The binder in this run, a nanobody, covered a surface formed by helices and a short strand on a DUF4325 domain-containing protein from Planctomycetia. All structures and outcomes here were computed, and none was confirmed by experiment.

Target sequence: MTPIRVVELIGPVCVDPEDGAVLCQQTHTALAQGACAILDFSGVRTLTSSFLNSAVSCLFANFSVDALSQRLNWTGLDSTDEKLVHLVLKNAARYYNATPDQQAAILSASNRALED

Starting nanobody: QVQLQESGGGLVQAGGSLRLSCAASGGTVDDLDMAWFRQAPGKAREFAAGISSAYDVTDYEDSVKGRFTISRDNAKNTMYLQMNSLKPEDTAVYYCAAVNYRIIVNLRPQENYDYWGKGTQVTVSS

Computed backbone of the complex, before any changes:
Amino acid sequence: MTPIRVVELIGPVCVDPEDGAVLCQQTHTALAQGACAILDFSGVRTLTSSFLNSAVSCLFANFSVDALSQRLNWTGLDSTDEKLVHLVLKNAARYYNATPDQQAAILSASNRALED
Amino acid sequence: QVQLQESGGGLVQAGGSLRLSCAASGGTVDDLDMAWFRQAPGKAREFAAGISSAYDVTDYEDSVKGRFTISRDNAKNTMYLQMNSLKPEDTAVYYCAAVNYRIIVNLRPQENYDYWGKGTQVTVSS
């Protein structure tokens, strides 16, 4: 099981949603082959929620939350970035575990926060 | 430092129900991976139920699945274990366990948890 070295795939600045989608596709390929995926963030200097949301969205769309919780692993994160990943995963899991009505409510609350 | 305090144990007849509580301080239950472990007399401590923070998934030992439900109440900063259809085999000391700021999703190994309560006794009589 070979880790995906994010600094080698993306670079040390992980901020662009398009780069997040690249990581998501590589991770999806590993998971679709029945393996566990290891995302190694060693050497990454900048990490944003925009990149991370894009990096995980296709995974939650294509794999169950149970499968991701068991087969998707994260390493090379400092404490600040670990908190950010934790928040992104928590929000994504709650969204994809929710009913359509709950999903709509989550999106409406998010949009109101952005209007401030 | 996270501190955990169990309550809600006691004596109950077989077929009955109990709800255990694990109140947390020094941390937020919404940001903790948490579990209940139990230890029957003369036996090793075993996993009963767990709930992840990051993925919001639950896991249950086979012998309690369908009878026990783990949950969290963020407003009270408390984790619960609802135990229904109790059997004498459920008699044990029940321990609350937690770990903070982790993305690890294997809830079963007790070595994954940094913080432990002192336990609460559950006794199920025939």
């Amino acid at each position: 099981m070979t880790p995906i070295r994010v600094v080698e795939l993306i670079g040390p600045v992980c901020v662009d949603p398009e780069d997040g989608a690249v990581l998501c596709q590589q991770t999806h390929t590993a998971l679709a082959q029945g393996a566990c995926a290891i995302l190694d963030f060693s050497g990454v200097r900048t990490l944003t929620s925009s990149f991370l949301n894009s990096a995980v969205s296709c995974l939650f769309a294509n794999f169950s939350v149970d499968a991701l919780s068991q087969r998707l692993n994260w390493t090379g994160l400092d404490s600040t970035d670990e908190k950010l990943v934790h928040l992104v995963l928590k929000n994504a899991a709650r969204y994809y575990n929710a009913t359509p009505d709950q999903q709509a409510a989550i999106l409406s609350a998010s949009n109101r926060a952005l209007e401030d | 430092q996270v501190q955990l305090q169990e309550s809600g144990g006691g004596l109950v007849q077989a077929g009955g129900s109990l709800r255990l509580s694990c109140a947390a301080s020094g941390g937020t239950v919404d940001d903790l991976d948490m579990a209940w472990f139990r230890q029957a007399p003369g036996k090793a401590r075993e996993f009963a139920a767990g709930i992840s923070s990051a993925y919001d998934v639950t896991d249950y030992e086979d012998s309690v699945k369908g009878r026990f439900t783990i949950s969290r109440d963020n407003a009270k900063n408390t984790m619960y274990l609802q135990m229904n259809s109790l059997k004498p085999e459920d008699t044990a000391v029940y321990y609350c366990a937690a770990v903070n700021y982790r993305i690890i999703v294997n809830l079963r190994p007790q070595e994954n948890y940094d913080y432990w309560g002192k336990g609460t006794q559950v006794t199920v009589s025939s």

Residues are numbered sequentially along each chain, not by an antibody scheme. At the start, the binder's CDR1 loop formed salt bridges, from Asp30 and Asp31 to target Lys90 and from Asp30 to target Arg94. In CDR2, Ala54 rested on target His86 and Leu89, while binder Tyr55 lay among target Phe60, Val65, Leu68, Ser69 and Leu89. In CDR3, Ile103 met target Trp74, Glu82 and Val85. Every mutation was made in the best binder so far, called the baseline.

## Round 1: Tyr101 to Met

Tyr101 to Met was expected to leave binding about as it was, so the baseline stayed. Methionine lay against target Lys83, as the tyrosine had, suggesting that this CDR3 contact did not need a ring here. Binder Tyr55 also lost a hydrogen bond to target Trp74, at no evident cost.

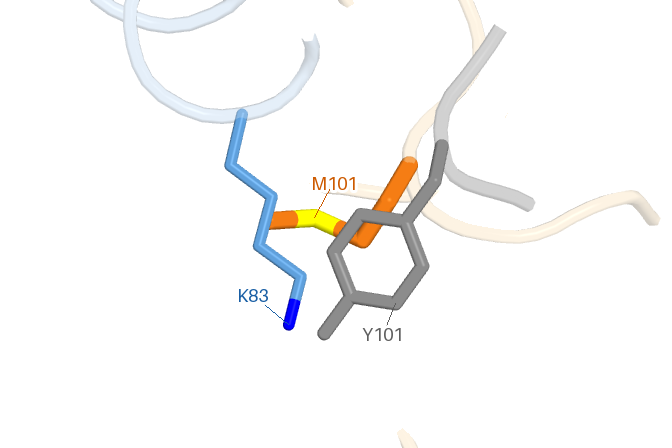
Tyr101 to Met beside target Lys83, with the old side chain gray, the new one orange and the target blue. Dashes in these pictures mark polar contacts in a single prediction; some don't hold up in repeat predictions, and the text doesn't count them.

## Round 2: Tyr55 to Phe

Tyr55 to Phe amounted to a large downgrade in predicted binding, and the binder could no longer be placed reliably. Phenylalanine lacks only the hydroxyl, so that group probably mattered. The hydrogen bond to target Trp74 was an incomplete explanation, however, since round 1 had lost it harmlessly.

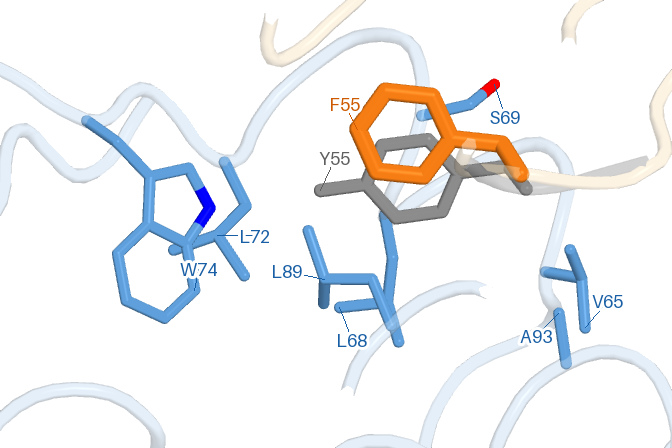
Tyr55 to Phe, laid onto the baseline pose, near target Val65, Leu68 and Trp74.

## Round 3: Positions 56, 101 and 103

Asp56 to Gly, Tyr101 to Pro and Ile103 to Asn yielded a binder predicted to grip far less firmly than the baseline. Binder Asp56 had only grazed target Asn97, whereas the other two had made nonpolar contacts. With no dependable structure and three simultaneous changes, blame could not be assigned.

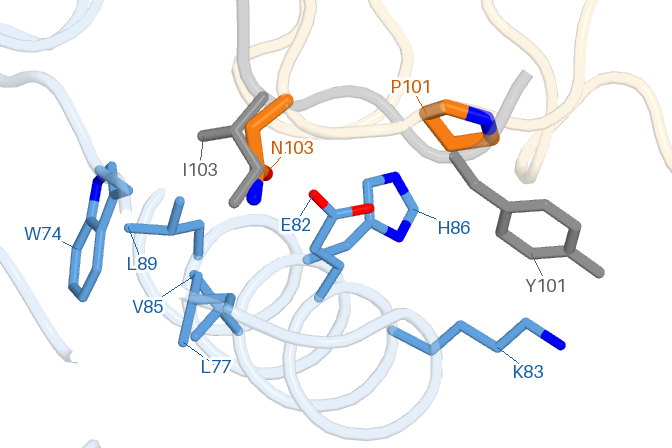
Ile103 to Asn and Tyr101 to Pro near target Trp74, Glu82 and Lys83.

## Round 4: Tyr55 to Met

Carrying Tyr55 to Met, the binder was predicted to bind worse than the baseline, and its position became uncertain. Methionine is hydrophobic but flexible, and may have been a poor substitute for a flat ring against target Phe60, Val65 and Leu68.

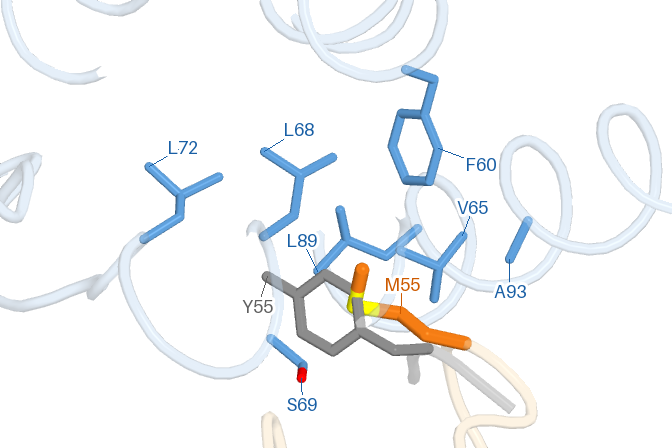
Tyr55 to Met among target Phe60, Val65, Leu68 and Leu89.

## Round 5: Positions 56, 101 and 105

Asp56 to Gly, Tyr101 to Phe and Val105 to Ala were expected to weaken binding greatly. Binder Val105 had just brushed target Ser69 and Gln70, and no trustworthy complex emerged. Glycine, shared with round 3, may have loosened CDR2, but it was never tested alone.

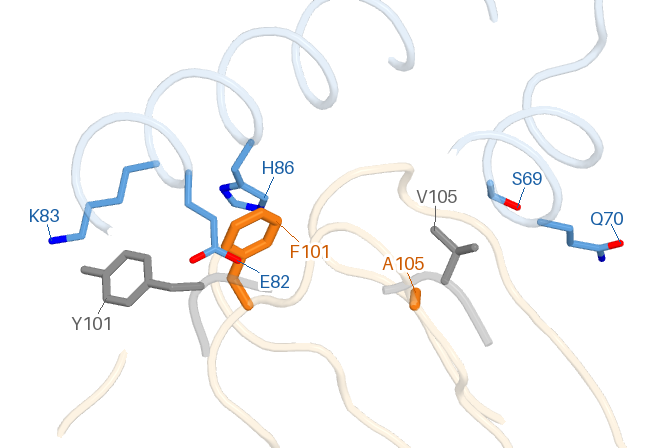
Tyr101 to Phe and Val105 to Ala with target Ser69, Gln70 and Lys83.

## Round 6: Asn112 to Asp

Asn112 to Asp counted as an upgrade to predicted binding and entered the baseline. Neither side chain at this CDR3 position made lasting contact with the target. The mutation added a negative charge, but the contacts did not explain the gain.

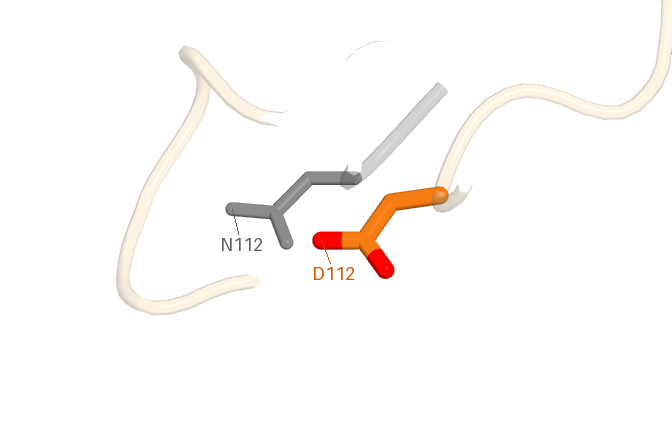
Asn112 to Asp, with no target residue close enough to draw.

## Round 7: Ile103 to Asn

Ile103 to Asn gave a binder with a far weaker computed grip than the new baseline, and no clear placement. Isoleucine had nestled against target Trp74, Glu82, Val85 and Leu89. In this version of the loop, a polar amide probably suited that largely greasy patch poorly.

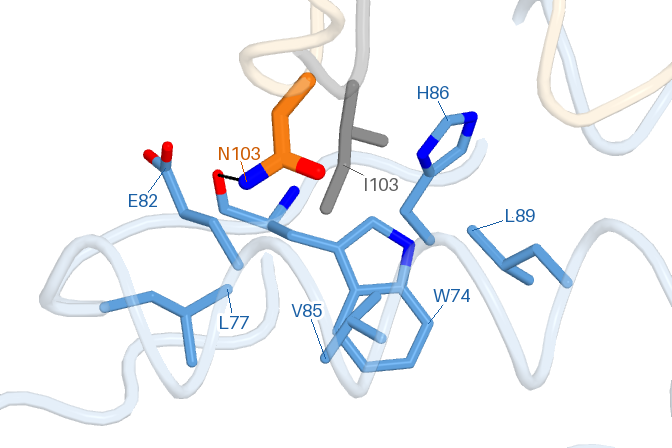
Ile103 to Asn near target Trp74, Val85 and Leu89.

## Round 8: Tyr101 to Met again

With Tyr101 to Met, the binder was now predicted to bind far worse than the baseline. Tyrosine still leaned on target Lys83, but the variant could not be positioned with confidence. Only binder Asp112 distinguished this from round 1, and the contacts offered no reason for the difference.

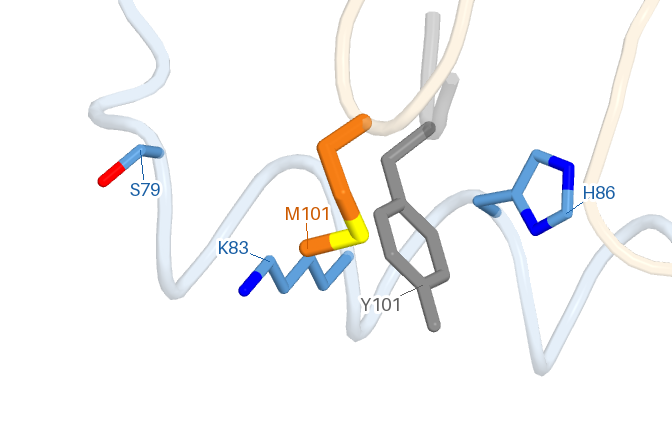
Tyr101 to Met, laid onto the baseline pose, near target Ser79, Lys83 and His86.

## Round 9: Val57 to Ser

Val57 to Ser was expected to weaken binding. This CDR2 valine had lightly touched target Val65, Asp66 and Ser69, while serine reached only the last. Binder Asp30 also lost a backbone hydrogen bond to target Lys90. Even slight nonpolar cover may have been useful here.

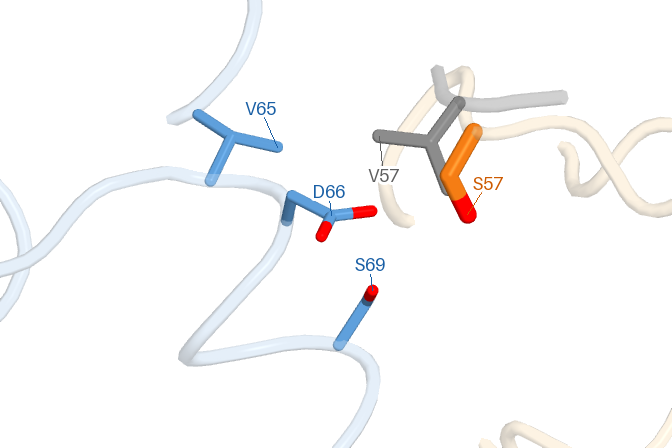
Val57 to Ser beside target Val65, Asp66 and Ser69.

## Round 10: Ala54 to Ile

Ala54 to Ile was roughly neutral for predicted binding and was not kept. Alanine had touched target His86 and shared a backbone hydrogen bond with target Lys90; isoleucine instead pressed against both and against target Leu89. Binder Asp31 gained contact with target His86, but binder Tyr55 left target Leu89 and binder Asp30 lost its backbone hydrogen bond. Gains and losses plausibly cancelled.

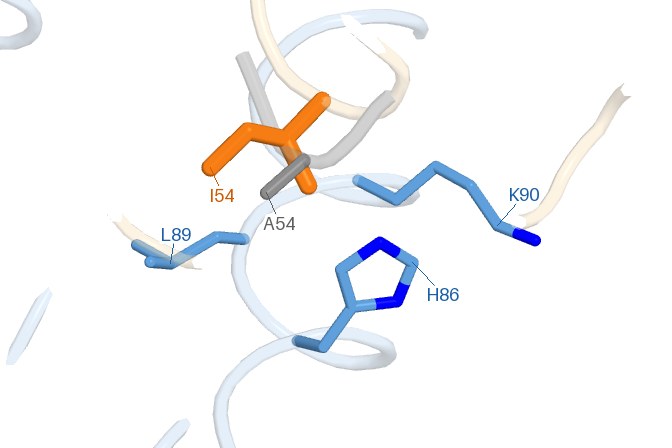
Ala54 to Ile beside target His86, Leu89 and Lys90.

## Round 11: Positions 103, 104 and 106

Ile103 to Asn, Ile104 to Leu and Asn106 to Ile produced a binder modelled to hold far less firmly than the baseline, with no settled arrangement. Binder positions 104 and 106 had made no consistent target contact. The result resembled round 7, so losing the nonpolar contacts of Ile103 may have been enough.

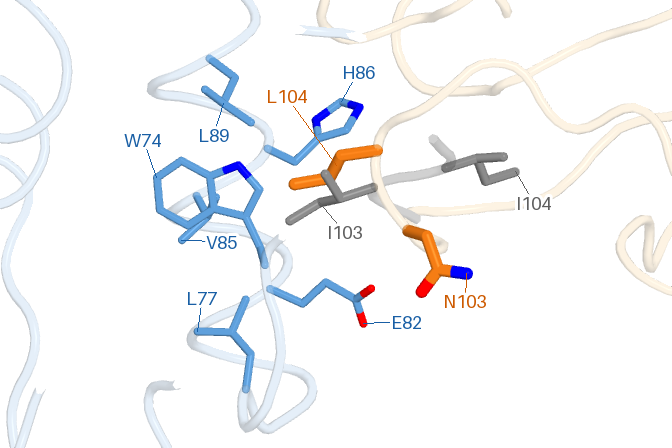
Ile103 to Asn and Ile104 to Leu, laid onto the baseline pose, near target Trp74 and Val85.

## Round 12: Ile103 to Met

Carrying Ile103 to Met, the binder was predicted to bind far worse than the baseline, and its placement was unreliable. Hydrophobicity alone was apparently insufficient: in this loop, the patch around target Trp74 and Val85 may have favored isoleucine's compact, branched shape.

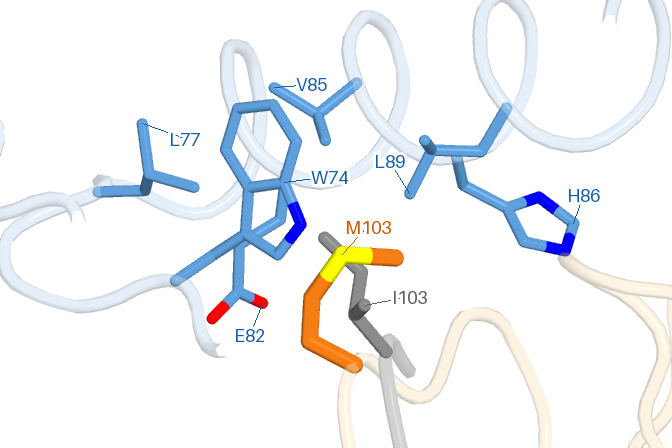
Ile103 to Met near target Trp74, Glu82 and Val85.

## Round 13: Positions 101, 103 and 104

Tyr101 to Pro, Ile103 to Asn and Ile104 to Leu were expected to improve binding, and all three joined the baseline. Proline met target His86, where tyrosine had met target Lys83. Asparagine traded the wider nonpolar patch for hydrogen bonds to target Asn73 and Trp74, including the latter's backbone. Leucine settled against target Gln70, Arg71 and Asn73.

Elsewhere, binder Ser53 exchanged a hydrogen bond to target His86 for a backbone one to target Lys90, and binder Tyr55 reached target Ala93 and bonded to the backbone of target Leu68. Target Lys90 lost its salt bridge to binder Asp31 and its backbone bond to binder Ala54.

An amide can both donate and accept hydrogen bonds, which suits an exposed strand. Yet Asn103 had fared badly in rounds 3, 7 and 11, none of which combined proline with leucine. Together they may have reshaped CDR3 so that the amide found partners, and no single mutation could take the credit.

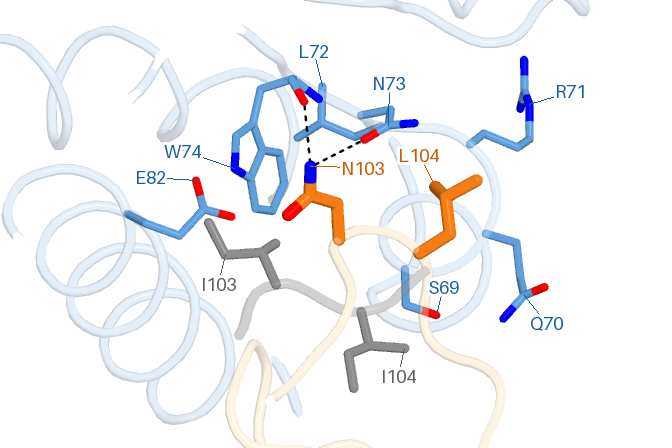
Ile103 to Asn and Ile104 to Leu along target Gln70, Arg71, Asn73 and Trp74.

## Round 14: Leu104 to Asn

Leu104 to Asn was a steep downgrade in computed binding and left no credible complex. Target Gln70, Arg71 and Asn73 are polar, but leucine had probably rested on their carbon portions, which a polar amide would cover less favorably.

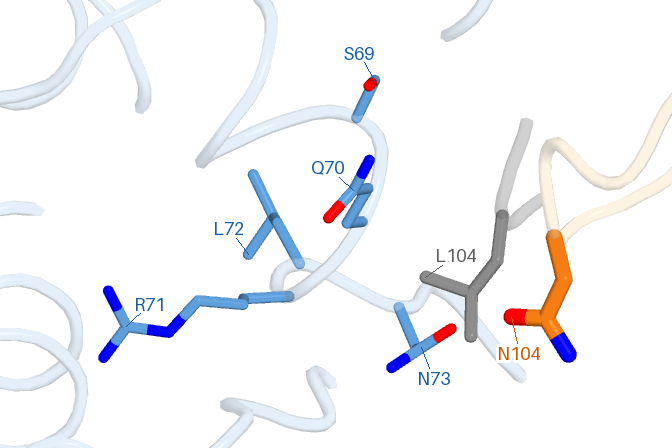
Leu104 to Asn beside target Gln70, Arg71 and Asn73.

## Round 15: Asp56 to Lys

Asp56 to Lys yielded a binder predicted to grip far less firmly than the baseline, in no well-defined position. By now binder Asp56 formed salt bridges with target Lys90 and Arg94. Reversing its charge likely replaced attraction with repulsion.

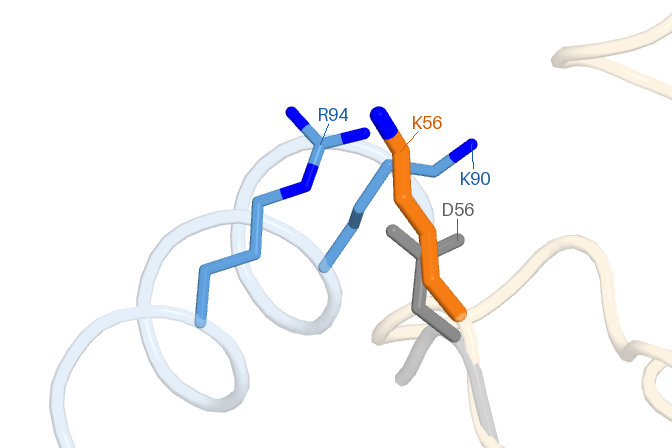
Asp56 to Lys, laid onto the baseline pose, near target Lys90 and Arg94.

## Round 16: Positions 30, 54 and 104

With Asp30 to Glu, Ala54 to His and Leu104 to Trp, the binder was expected to bind far worse than the baseline. Each mutation enlarged a contacting side chain, at target Lys90, His86 and the stretch around Arg71 respectively. Crowding was plausible, but the structure was too uncertain to identify a culprit.

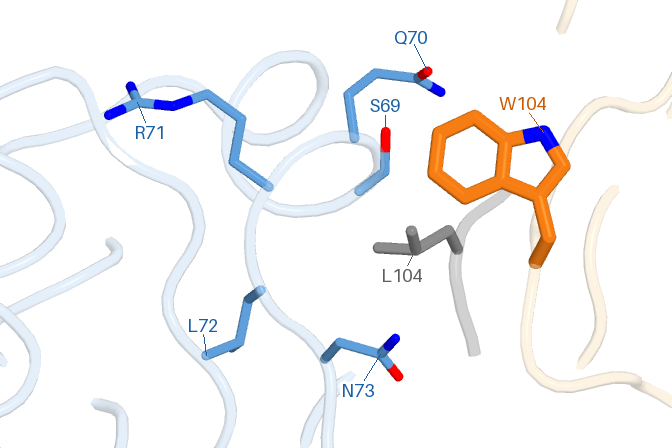
Leu104 to Trp, laid onto the baseline pose, near target Gln70, Arg71 and Asn73.

## Round 17: Tyr55 to Leu

Tyr55 to Leu was expected to weaken binding sharply, and no convincing placement remained. Tyrosine had filled its hydrophobic site while hydrogen bonding to the backbone of target Leu68. Like phenylalanine and methionine, leucine lacked the combination of ring and polar tip that the site seemed to prefer.

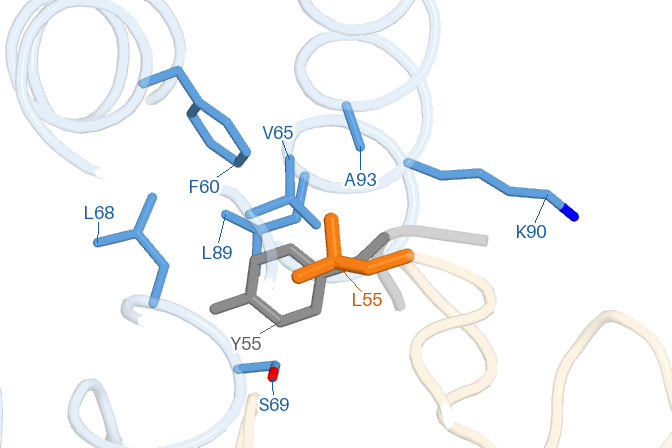
Tyr55 to Leu among target Phe60, Leu68, Leu89 and Ala93.

## Round 18: Ala54 to Ile again

Ala54 to Ile this time ranked as an upgrade to predicted binding and was kept. Alanine had touched only target His86, whereas isoleucine also reached target Trp74 and Leu89. It may have covered surface vacated by binder Ile103, which would explain the contrast with round 10.

Binder Asp31 regained its salt bridge to target Lys90. The improvement came although binder Ser53 and Tyr55 lost their hydrogen bonds from round 13, and binder Arg72 approached the like-charged target Arg94.

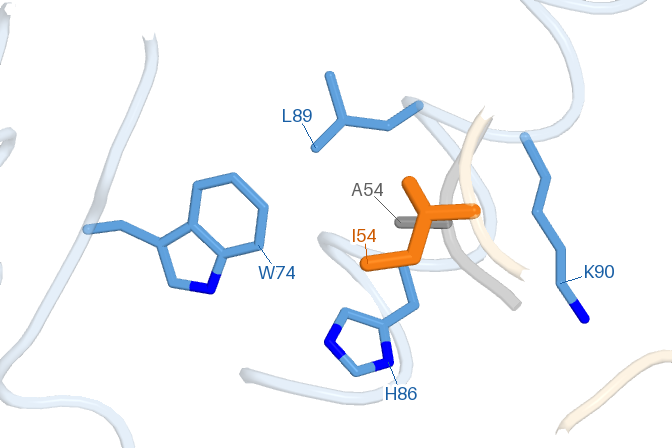
Ala54 to Ile with target Trp74, His86, Leu89 and Lys90.

## What the predictions favored

The best design carried Ala54 to Ile, Tyr101 to Pro, Ile103 to Asn, Ile104 to Leu and Asn112 to Asp. It was predicted to bind far better than the start, with a confidently modelled interface.

Final nanobody: QVQLQESGGGLVQAGGSLRLSCAASGGTVDDLDMAWFRQAPGKAREFAAGISSIYDVTDYEDSVKGRFTISRDNAKNTMYLQMNSLKPEDTAVYYCAAVNPRNLVNLRPQEDYDYWGKGTQVTVSS

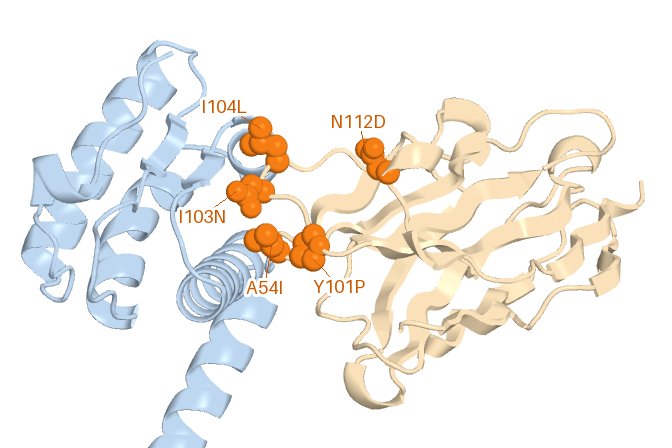
The final complex, with the target pale blue, the binder pale orange and the mutated side chains as orange spheres.

The predictions favored tyrosine at binder position 55, against target Phe60, Val65 and Leu68, flanked by nonpolar Val57 and, once CDR3 had changed, Ile54. Acidic side chains at binder positions 30, 31 and 56 complemented target Lys90 and Arg94. Along the target strand, the preferred binder combined a hydrogen-bonding Asn103 with hydrophobic Leu104 and Pro101, while its Val105 bonded through the backbone to target Ser69 and Gln70. Binder Asp112 helped for unexplained reasons.

The predictions disfavored replacing binder Tyr55, putting a positive charge at 56, placing small polar side chains at 57 or 104, and changing Ile103 on its own. They also showed that a mutation's value could change when the rest of the binder did.